# Side-chain substitutions in a minibinder for glycine cleavage system H protein

The target is a bacterial glycine cleavage system H protein.

Target sequence: MAEIQGCELPENLYYDIEKDVWAKPLDGNIVMLGMTDVAQTQAGKILHVTFKKVGSMVRKRGNTATIESGKWVGPIPSPVSGEIIEVNEALLKDPLLLNISPYEDAWVSKVKASDLNELSGLLTGKEAVEKYREKITKDQIQCMRCSSQ

Starting binder: SKLTLKELIELLKALWSVKNGRIQLKPPSGAYIAKELIRRFVRENGKITEEELEEIKKEVWEKLVREYGTDDEESKKGLGRILERKVEKVNNE

Backbone model:
């Protein structure tokens, strides 16, 4: 687990660093995705999640879900093209999980990839961490975690 | 002089930006300033009506579409809820 200015960055994930999205390949050409610690910090306390429904097709960087805080609203773009096969319904009842546990409890969607080679356009490992260090430093990001009330 | 609805809308429009496809009240103070502008309007003019709230939502959204090219229905609804929560909080003070 790398950490840069309080921002946690697991080294075993793929990252769309521009969009602050992580991707984890699973068996069966399935890609699990969510928002990074950087994204949840910038959003603040997350209040509402709207999913693109299971069975929907998305293109790479197409919207899988919309996340809303008191000051911030926007999409979570898919790291790969494919079909949304599962959404994390726990986020409907407890959107704060996105702030507390963005890489574990608060995965957002699973996409069955139509072209798993699209992951080669994302960064992973030490290269991803160093590239994110550049962004975090340049933008002066200090990651924080909302606590429950 | 009293703050008019048109003036409130123009000031609120200036507080938003789009970064990485996401709509936000400009840090560090945009959320605070938005709330204080709404408070001033309500103090001077009375509660913001549902019709006035819908006009605020429409005008802010149209500005963001024009300037940033955002045209996502869920983001539009989310922006509307953010504005509605701020207005309702002030109306109920």
């Amino acid at each position: 687990m790398a950490e840069i200015q309080g921002c946690e960055l697991p080294e075993n994930l793929y990252y769309d660093i521009e969009k602050d999205v992580w991707a984890k390949p699973l068996d069966g050409n399935i890609v699990m995705l969510g928002m990074t610690d950087v994204a949840q910090t910038q959003a603040g306390k997350i209040l509402h999640v709207t999913f693109k429904k299971v069975g929907s097709m998305v293109r790479k960087r197409g919207n899988t879900a919309t996340i809303e805080s008191g000051k911030w609203v926007g999409p979570i773009p898919s790291p790969v093209s494919g079909e949304i096969i599962e959404v994390n319904e726990a986020l409907l009842k407890d959107p704060l999980l996105l702030n507390i546990s963005p890489y574990e409890d608060a995965w957002v969607s699973k996409v069955k990839a139509s072209d798993l080679n699209e992951l080669s356009g994302l960064l992973t490992g030490k290269e991803a961490v160093e590239k994110y260090r550049e962004k975090i430093t340049k933008d002066q990001i200090q990651c924080m975690r909302c606590s429950s009330q | 002089s009293k703050l008019t609805l048109k003036e409130l809308i123009e000031l609120l429009k200036a507080l938003w930006s789009v970064k990485n496809g996401r709509i936000q009240l400009k840090p560090p103070s945009g959320a605070y300033i938005a709330k204080e502008l709404i408070r001033r309007f309500v103090r001077e003019n009375g509660k913001i009506t549902e019709e006035e709230l819908e006009e605020i939502k429409k005008e802010v959204w149209e500005k963001l579409v024009r300037e940033y090219g955002t045209d996502d229905e869920e983001s539009k609804k989310g922006l509307g809820r953010i504005l509605e929560r701020k207005v309702e909080k002030v109306n109920n003070e």

All structures and effects described here come from computation, not experiment.

## Lys19Met and Leu79Asn

With methionine in place of Lys19 and asparagine in place of Leu79, the binder is predicted to bind far less strongly. Originally, strand residue Lys19 grazes target Gln42 and Asp139, and helical Leu79 grazes target Val73. The mutant has no reliable pose, which such marginal contacts do not explain. The starting design remains the incumbent.

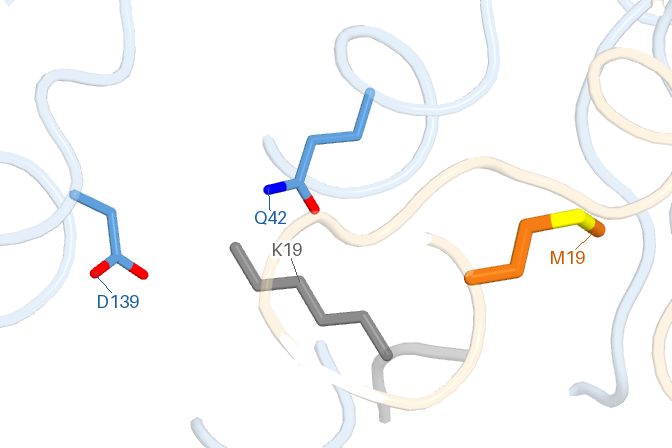
Methionine in place of Lys19, overlaid on the earlier pose near target Gln42 and Asp139, with the old side chain gray, the new one orange and target residues blue. Throughout, dashed lines are the polar contacts of just the one model drawn; a bond that most other predictions lack is treated as absent in the text.

## Ile82Val, Arg85Tyr and Lys86Asn

This mutant has valine in place of Ile82, tyrosine in place of Arg85 and asparagine in place of Lys86, all in the fourth helix. The predicted consequence is weakened binding. Ile82 lies against target Glu68 and Gly70 through Val73, whereas the shorter valine reaches only Gly70 and Val73. Tyr85 trades a salt bridge to target Glu68 and a hydrogen bond to the Ser69 backbone for contact with Leu47 and Gly70. Asn86 hydrogen-bonds to the target's Gly70 backbone. Lost packing may outweigh the gains, and the incumbent stays.

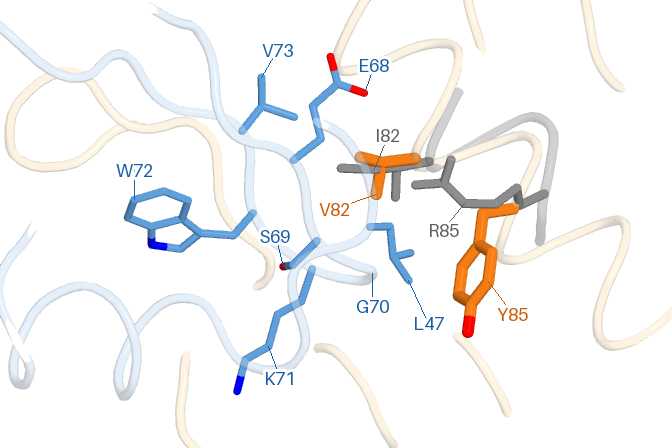
Valine in place of Ile82 and tyrosine in place of Arg85, with target Leu47 and Glu68 through Val73.

## Glu74Asp, Ser75Ile and Arg85Tyr

The modelled effect of aspartate in place of Glu74, isoleucine in place of Ser75 and tyrosine in place of Arg85 is positive. Asp74 still rests on target Thr50 and Thr66. Ile75 settles against target Thr66, Val73 and Gly74, which serine only brushes. Tyr85 gives up arginine's polar bonds and finds no steady partner, while binder Arg22 gains a salt bridge to target Asp20. Added nonpolar contact at position 75 is a plausible cause, though not isolated. All three substitutions enter the incumbent.

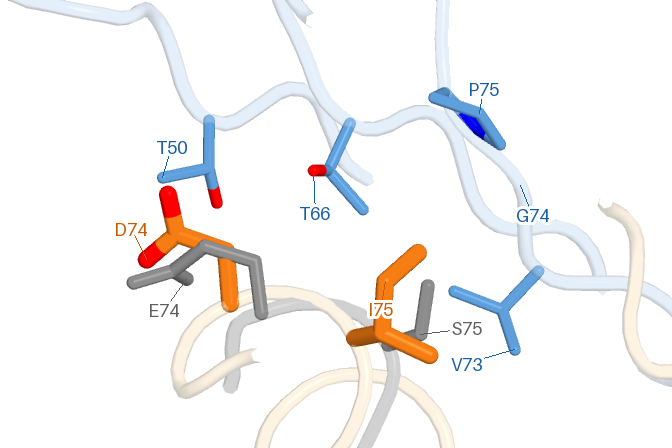
Isoleucine in place of Ser75 and aspartate in place of Glu74, with target Thr50, Thr66, Val73 and Gly74.

## Asn45His

With histidine in place of Asn45, the binder is expected to keep about the incumbent's affinity. Neither side chain at this second-helix position steadily touches the target. Asparagine is retained.

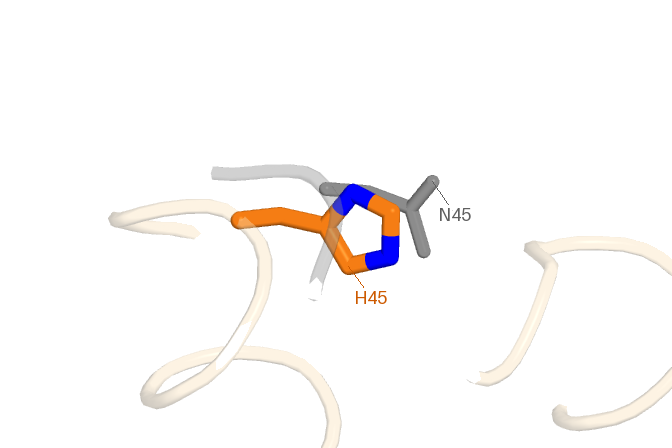
Histidine in place of Asn45, with no target residue near enough to draw.

## Asp74Thr, Leu79Arg and Ile82Gln

For threonine in place of Asp74, arginine in place of Leu79 and glutamine in place of Ile82, the predicted outlook is strongly negative. No dependable complex emerges. In the incumbent, Asp74 meets target Thr50 and Thr66, Leu79 skims Val73, and Ile82 covers Gly70, Trp72 and Val73. Polar replacements for leucine and isoleucine may suit this nonpolar patch poorly. None is kept.

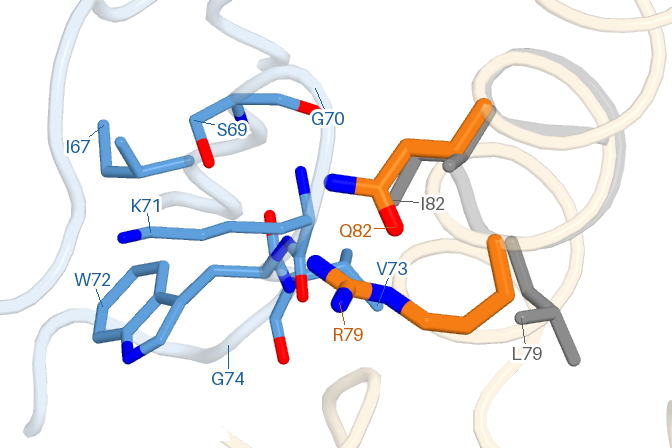
Glutamine in place of Ile82 and arginine in place of Leu79, overlaid on the earlier pose near target Gly70 through Val73.

## Lys86Asn

The mutant with asparagine in place of Lys86 is predicted to bind more strongly. Both side chains hydrogen-bond to the backbone of target Gly70, but now binder Tyr85 lies against target Leu47 and Gly70, and binder Ile82 reaches Lys71. The shorter donor may let the helix sit closer to this target loop. Asn86 joins the incumbent. Because Tyr85 and Asn86 are compatible here, valine looks the likelier liability in the earlier mutant that contained all three.

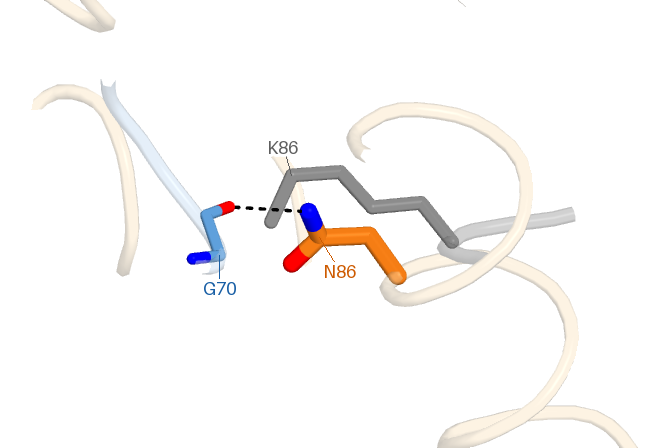
Asparagine in place of Lys86, beside target Gly70.

## Tyr32Glu and Ile75Met

Glutamate in place of Tyr32 and methionine in place of Ile75 together strengthen predicted binding. Position 32, in the second helix, has no steady target contact before or after. Methionine touches target Val73 and Gly74, as isoleucine does. Elsewhere, binder loop residue Asn20 gains hydrogen bonds to target Lys19 and the Glu18 backbone. These may help, but neither substitution's own contacts explain the gain. Both are carried forward.

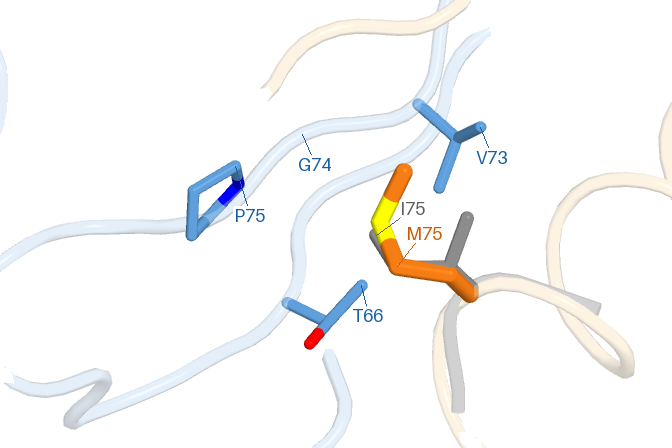
Methionine in place of Ile75, with target Thr66, Val73, Gly74 and Pro75.

## Gln24Leu and Tyr85Phe

The computed effect of leucine in place of Gln24 and phenylalanine in place of Tyr85 is negative. Strand position 24 still touches target Trp72, and the ring at 85 still meets target Leu47 and Gly70. Both substitutions remove polar groups that may favor partly exposed sites, but the contacts leave the decline unexplained. The incumbent stands.

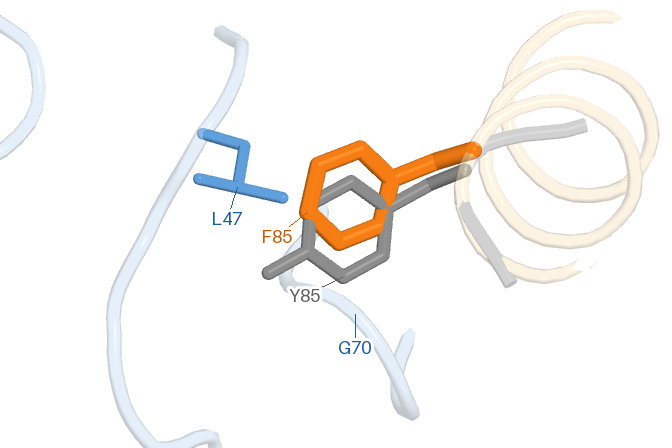
Phenylalanine in place of Tyr85, with target Leu47 and Gly70.

## Gly21Arg, Met75Ile and Arg81Leu

With arginine in place of Gly21, isoleucine in place of Met75 and leucine in place of Arg81, the binder is predicted to lose much affinity, and its placement becomes uncertain. Helical Arg81 hydrogen-bonds to target His48 and forms a salt bridge with Glu68, and leucine can do neither. Loop residue Gly21 skims target Gly74 and Pro75, where arginine might crowd. Isoleucine, already tolerated at 75, is less suspect. The mutant is set aside.

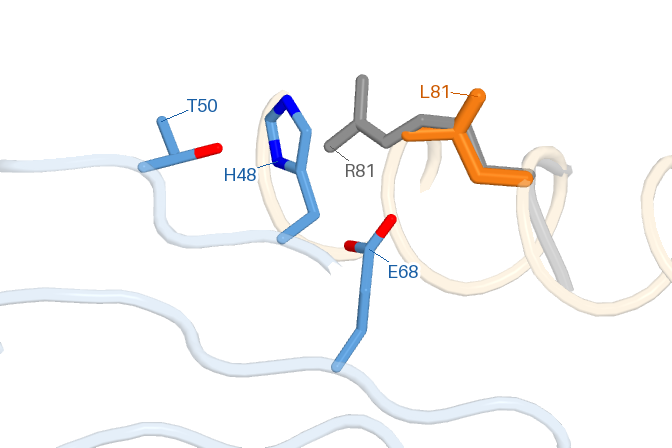
Leucine in place of Arg81, overlaid on the earlier pose near target His48, Thr50 and Glu68.

## Gly78Phe and Arg81Gly

The modelled outlook for phenylalanine in place of Gly78 and glycine in place of Arg81 is sharply negative, again without a trustworthy pose. Gly78 faces target Glu68 and Val73 with only slight contact, and a ring may not fit there. Glycine at 81 removes arginine's polar bonds and may loosen the helix. Either could be responsible, and neither is adopted.

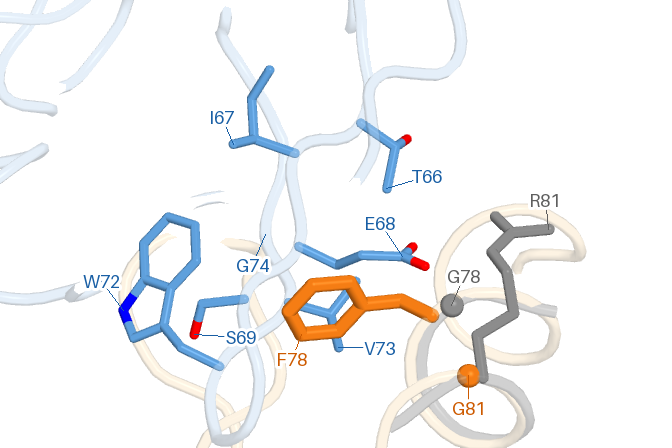
Phenylalanine in place of Gly78 and glycine in place of Arg81, overlaid on the earlier pose near target Glu68 and Val73.

## Ile82Tyr

With tyrosine in place of Ile82, the binder is expected to bind far less strongly. Isoleucine nestles against target Gly70, Lys71, Trp72 and Val73, whereas the mutant cannot be placed reliably. Together with the valine and glutamine mutants, this suggests a snug site for a medium-sized aliphatic group. Isoleucine stays.

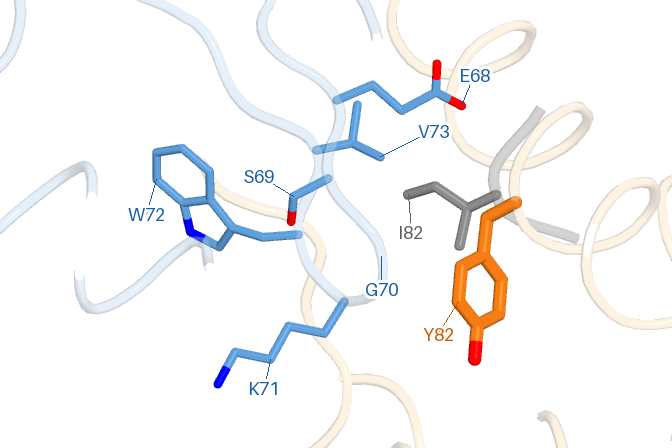
Tyrosine in place of Ile82, with target Glu68 through Val73.

## Asp74Glu, Met75Tyr and Tyr85Arg

This mutant carries glutamate in place of Asp74, tyrosine in place of Met75 and arginine in place of Tyr85. The expected consequence is greatly weakened binding. Glu74 keeps target Thr50 and Thr66, Tyr75 adds Thr66, and Arg85 recovers its bonds to Glu68 and Ser69. However, binder Ile82 loses target Val73, and binder Asn86 loses its hydrogen bond to Gly70. The ring at 75 may shift the helix. The incumbent is unchanged.

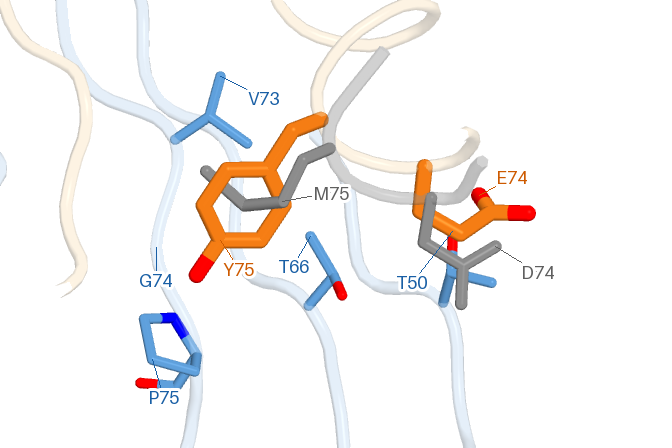
Tyrosine in place of Met75 and glutamate in place of Asp74, with target Thr50, Thr66, Val73 and Gly74.

## Asn20Met and Ala31Trp

Methionine in place of Asn20 and tryptophan in place of Ala31 have a negative effect on predicted binding. Met20 touches target Glu18 but forfeits asparagine's hydrogen bonds to Glu18 and Lys19. Where helical Ala31 grazes target Lys71, tryptophan lies against Gly70 and Lys71 and hydrogen-bonds to the Gly70 backbone. These gains apparently fail to compensate, and both substitutions are dropped.

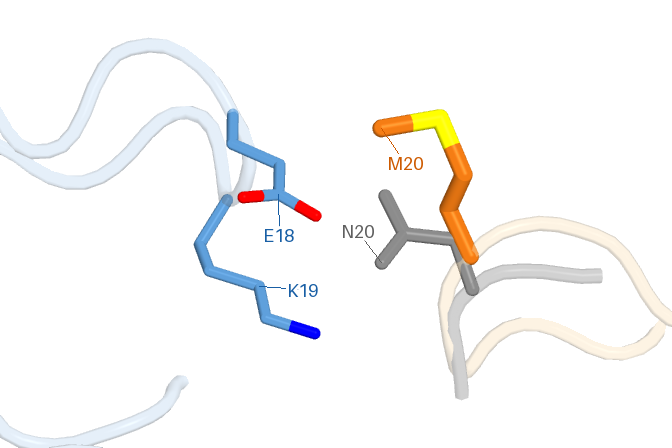
Methionine in place of Asn20, with target Glu18 and Lys19.

## Ile23Trp

Tryptophan in place of Ile23 is expected to cost much of the incumbent's affinity. This residue in the binder's second strand retains its backbone hydrogen bond with target Val73, but side-chain packing against that valine disappears. The indole is probably too bulky for the space, and isoleucine is retained.

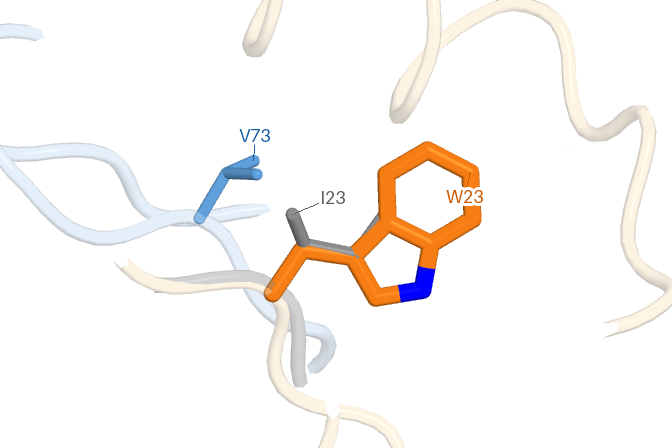
Tryptophan in place of Ile23, beside target Val73.

## Arg22Tyr, Leu25Met and Met75Phe

For tyrosine in place of Arg22, methionine in place of Leu25 and phenylalanine in place of Met75, the computed outlook is strongly negative. Tyr22 still touches target Trp72 but loses the salt bridge to Asp20 and the hydrogen bond to the Lys19 backbone. Met25 preserves backbone pairing and packing with target Lys71, and Phe75 adds target Thr66 and Pro75. The lost charge pair or the ring at 75 may be responsible. None is carried forward.

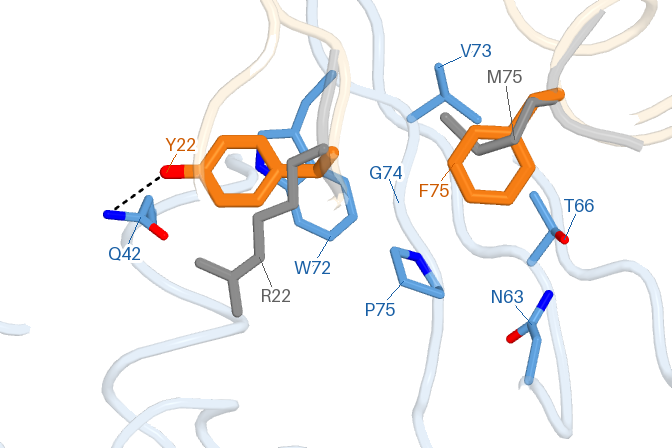
Tyrosine in place of Arg22 and phenylalanine in place of Met75, with target Thr66 and Trp72 through Pro75.

## What the target asks of a binder

The best design carries Glu32, Asp74, Met75, Tyr85 and Asn86. It has a confidently modelled interface and is predicted to bind far better than the start.

Final binder: SKLTLKELIELLKALWSVKNGRIQLKPPSGAEIAKELIRRFVRENGKITEEELEEIKKEVWEKLVREYGTDDEDMKKGLGRILEYNVEKVNNE

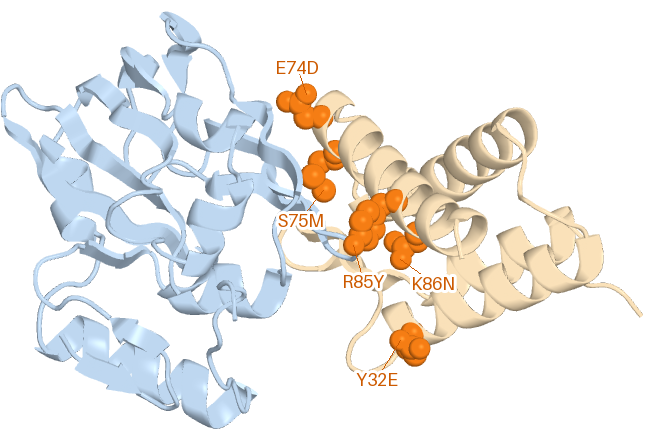
The final complex, with the target pale blue, the binder pale orange and side chains that differ from the start as orange spheres.

The predictions favor a binder strand whose Ile23 and Leu25 pair backbone to backbone with target Val73 and Lys71, with Gln24 against Trp72. Beside it, the helix presents medium-sized nonpolar side chains, Met75 and Ile82, to the target's Gly70 through Gly74, and Asp74 to Thr50 and Thr66.

Around this core, the favored designs hold arginines at 22 and 81, opposite target Asp20 and Glu68, and Tyr85 against target Leu47. Short amides supply hydrogen bonds, Asn20 to target Glu18 and Lys19 and Asn86 to the Gly70 backbone.

The predictions argue most directly against tryptophan at binder position 23 and tyrosine at 82. Evidence from combined substitutions also discourages rings at 75 and 78, smaller or polar residues at 82, polar residues at 79, and loss of either arginine.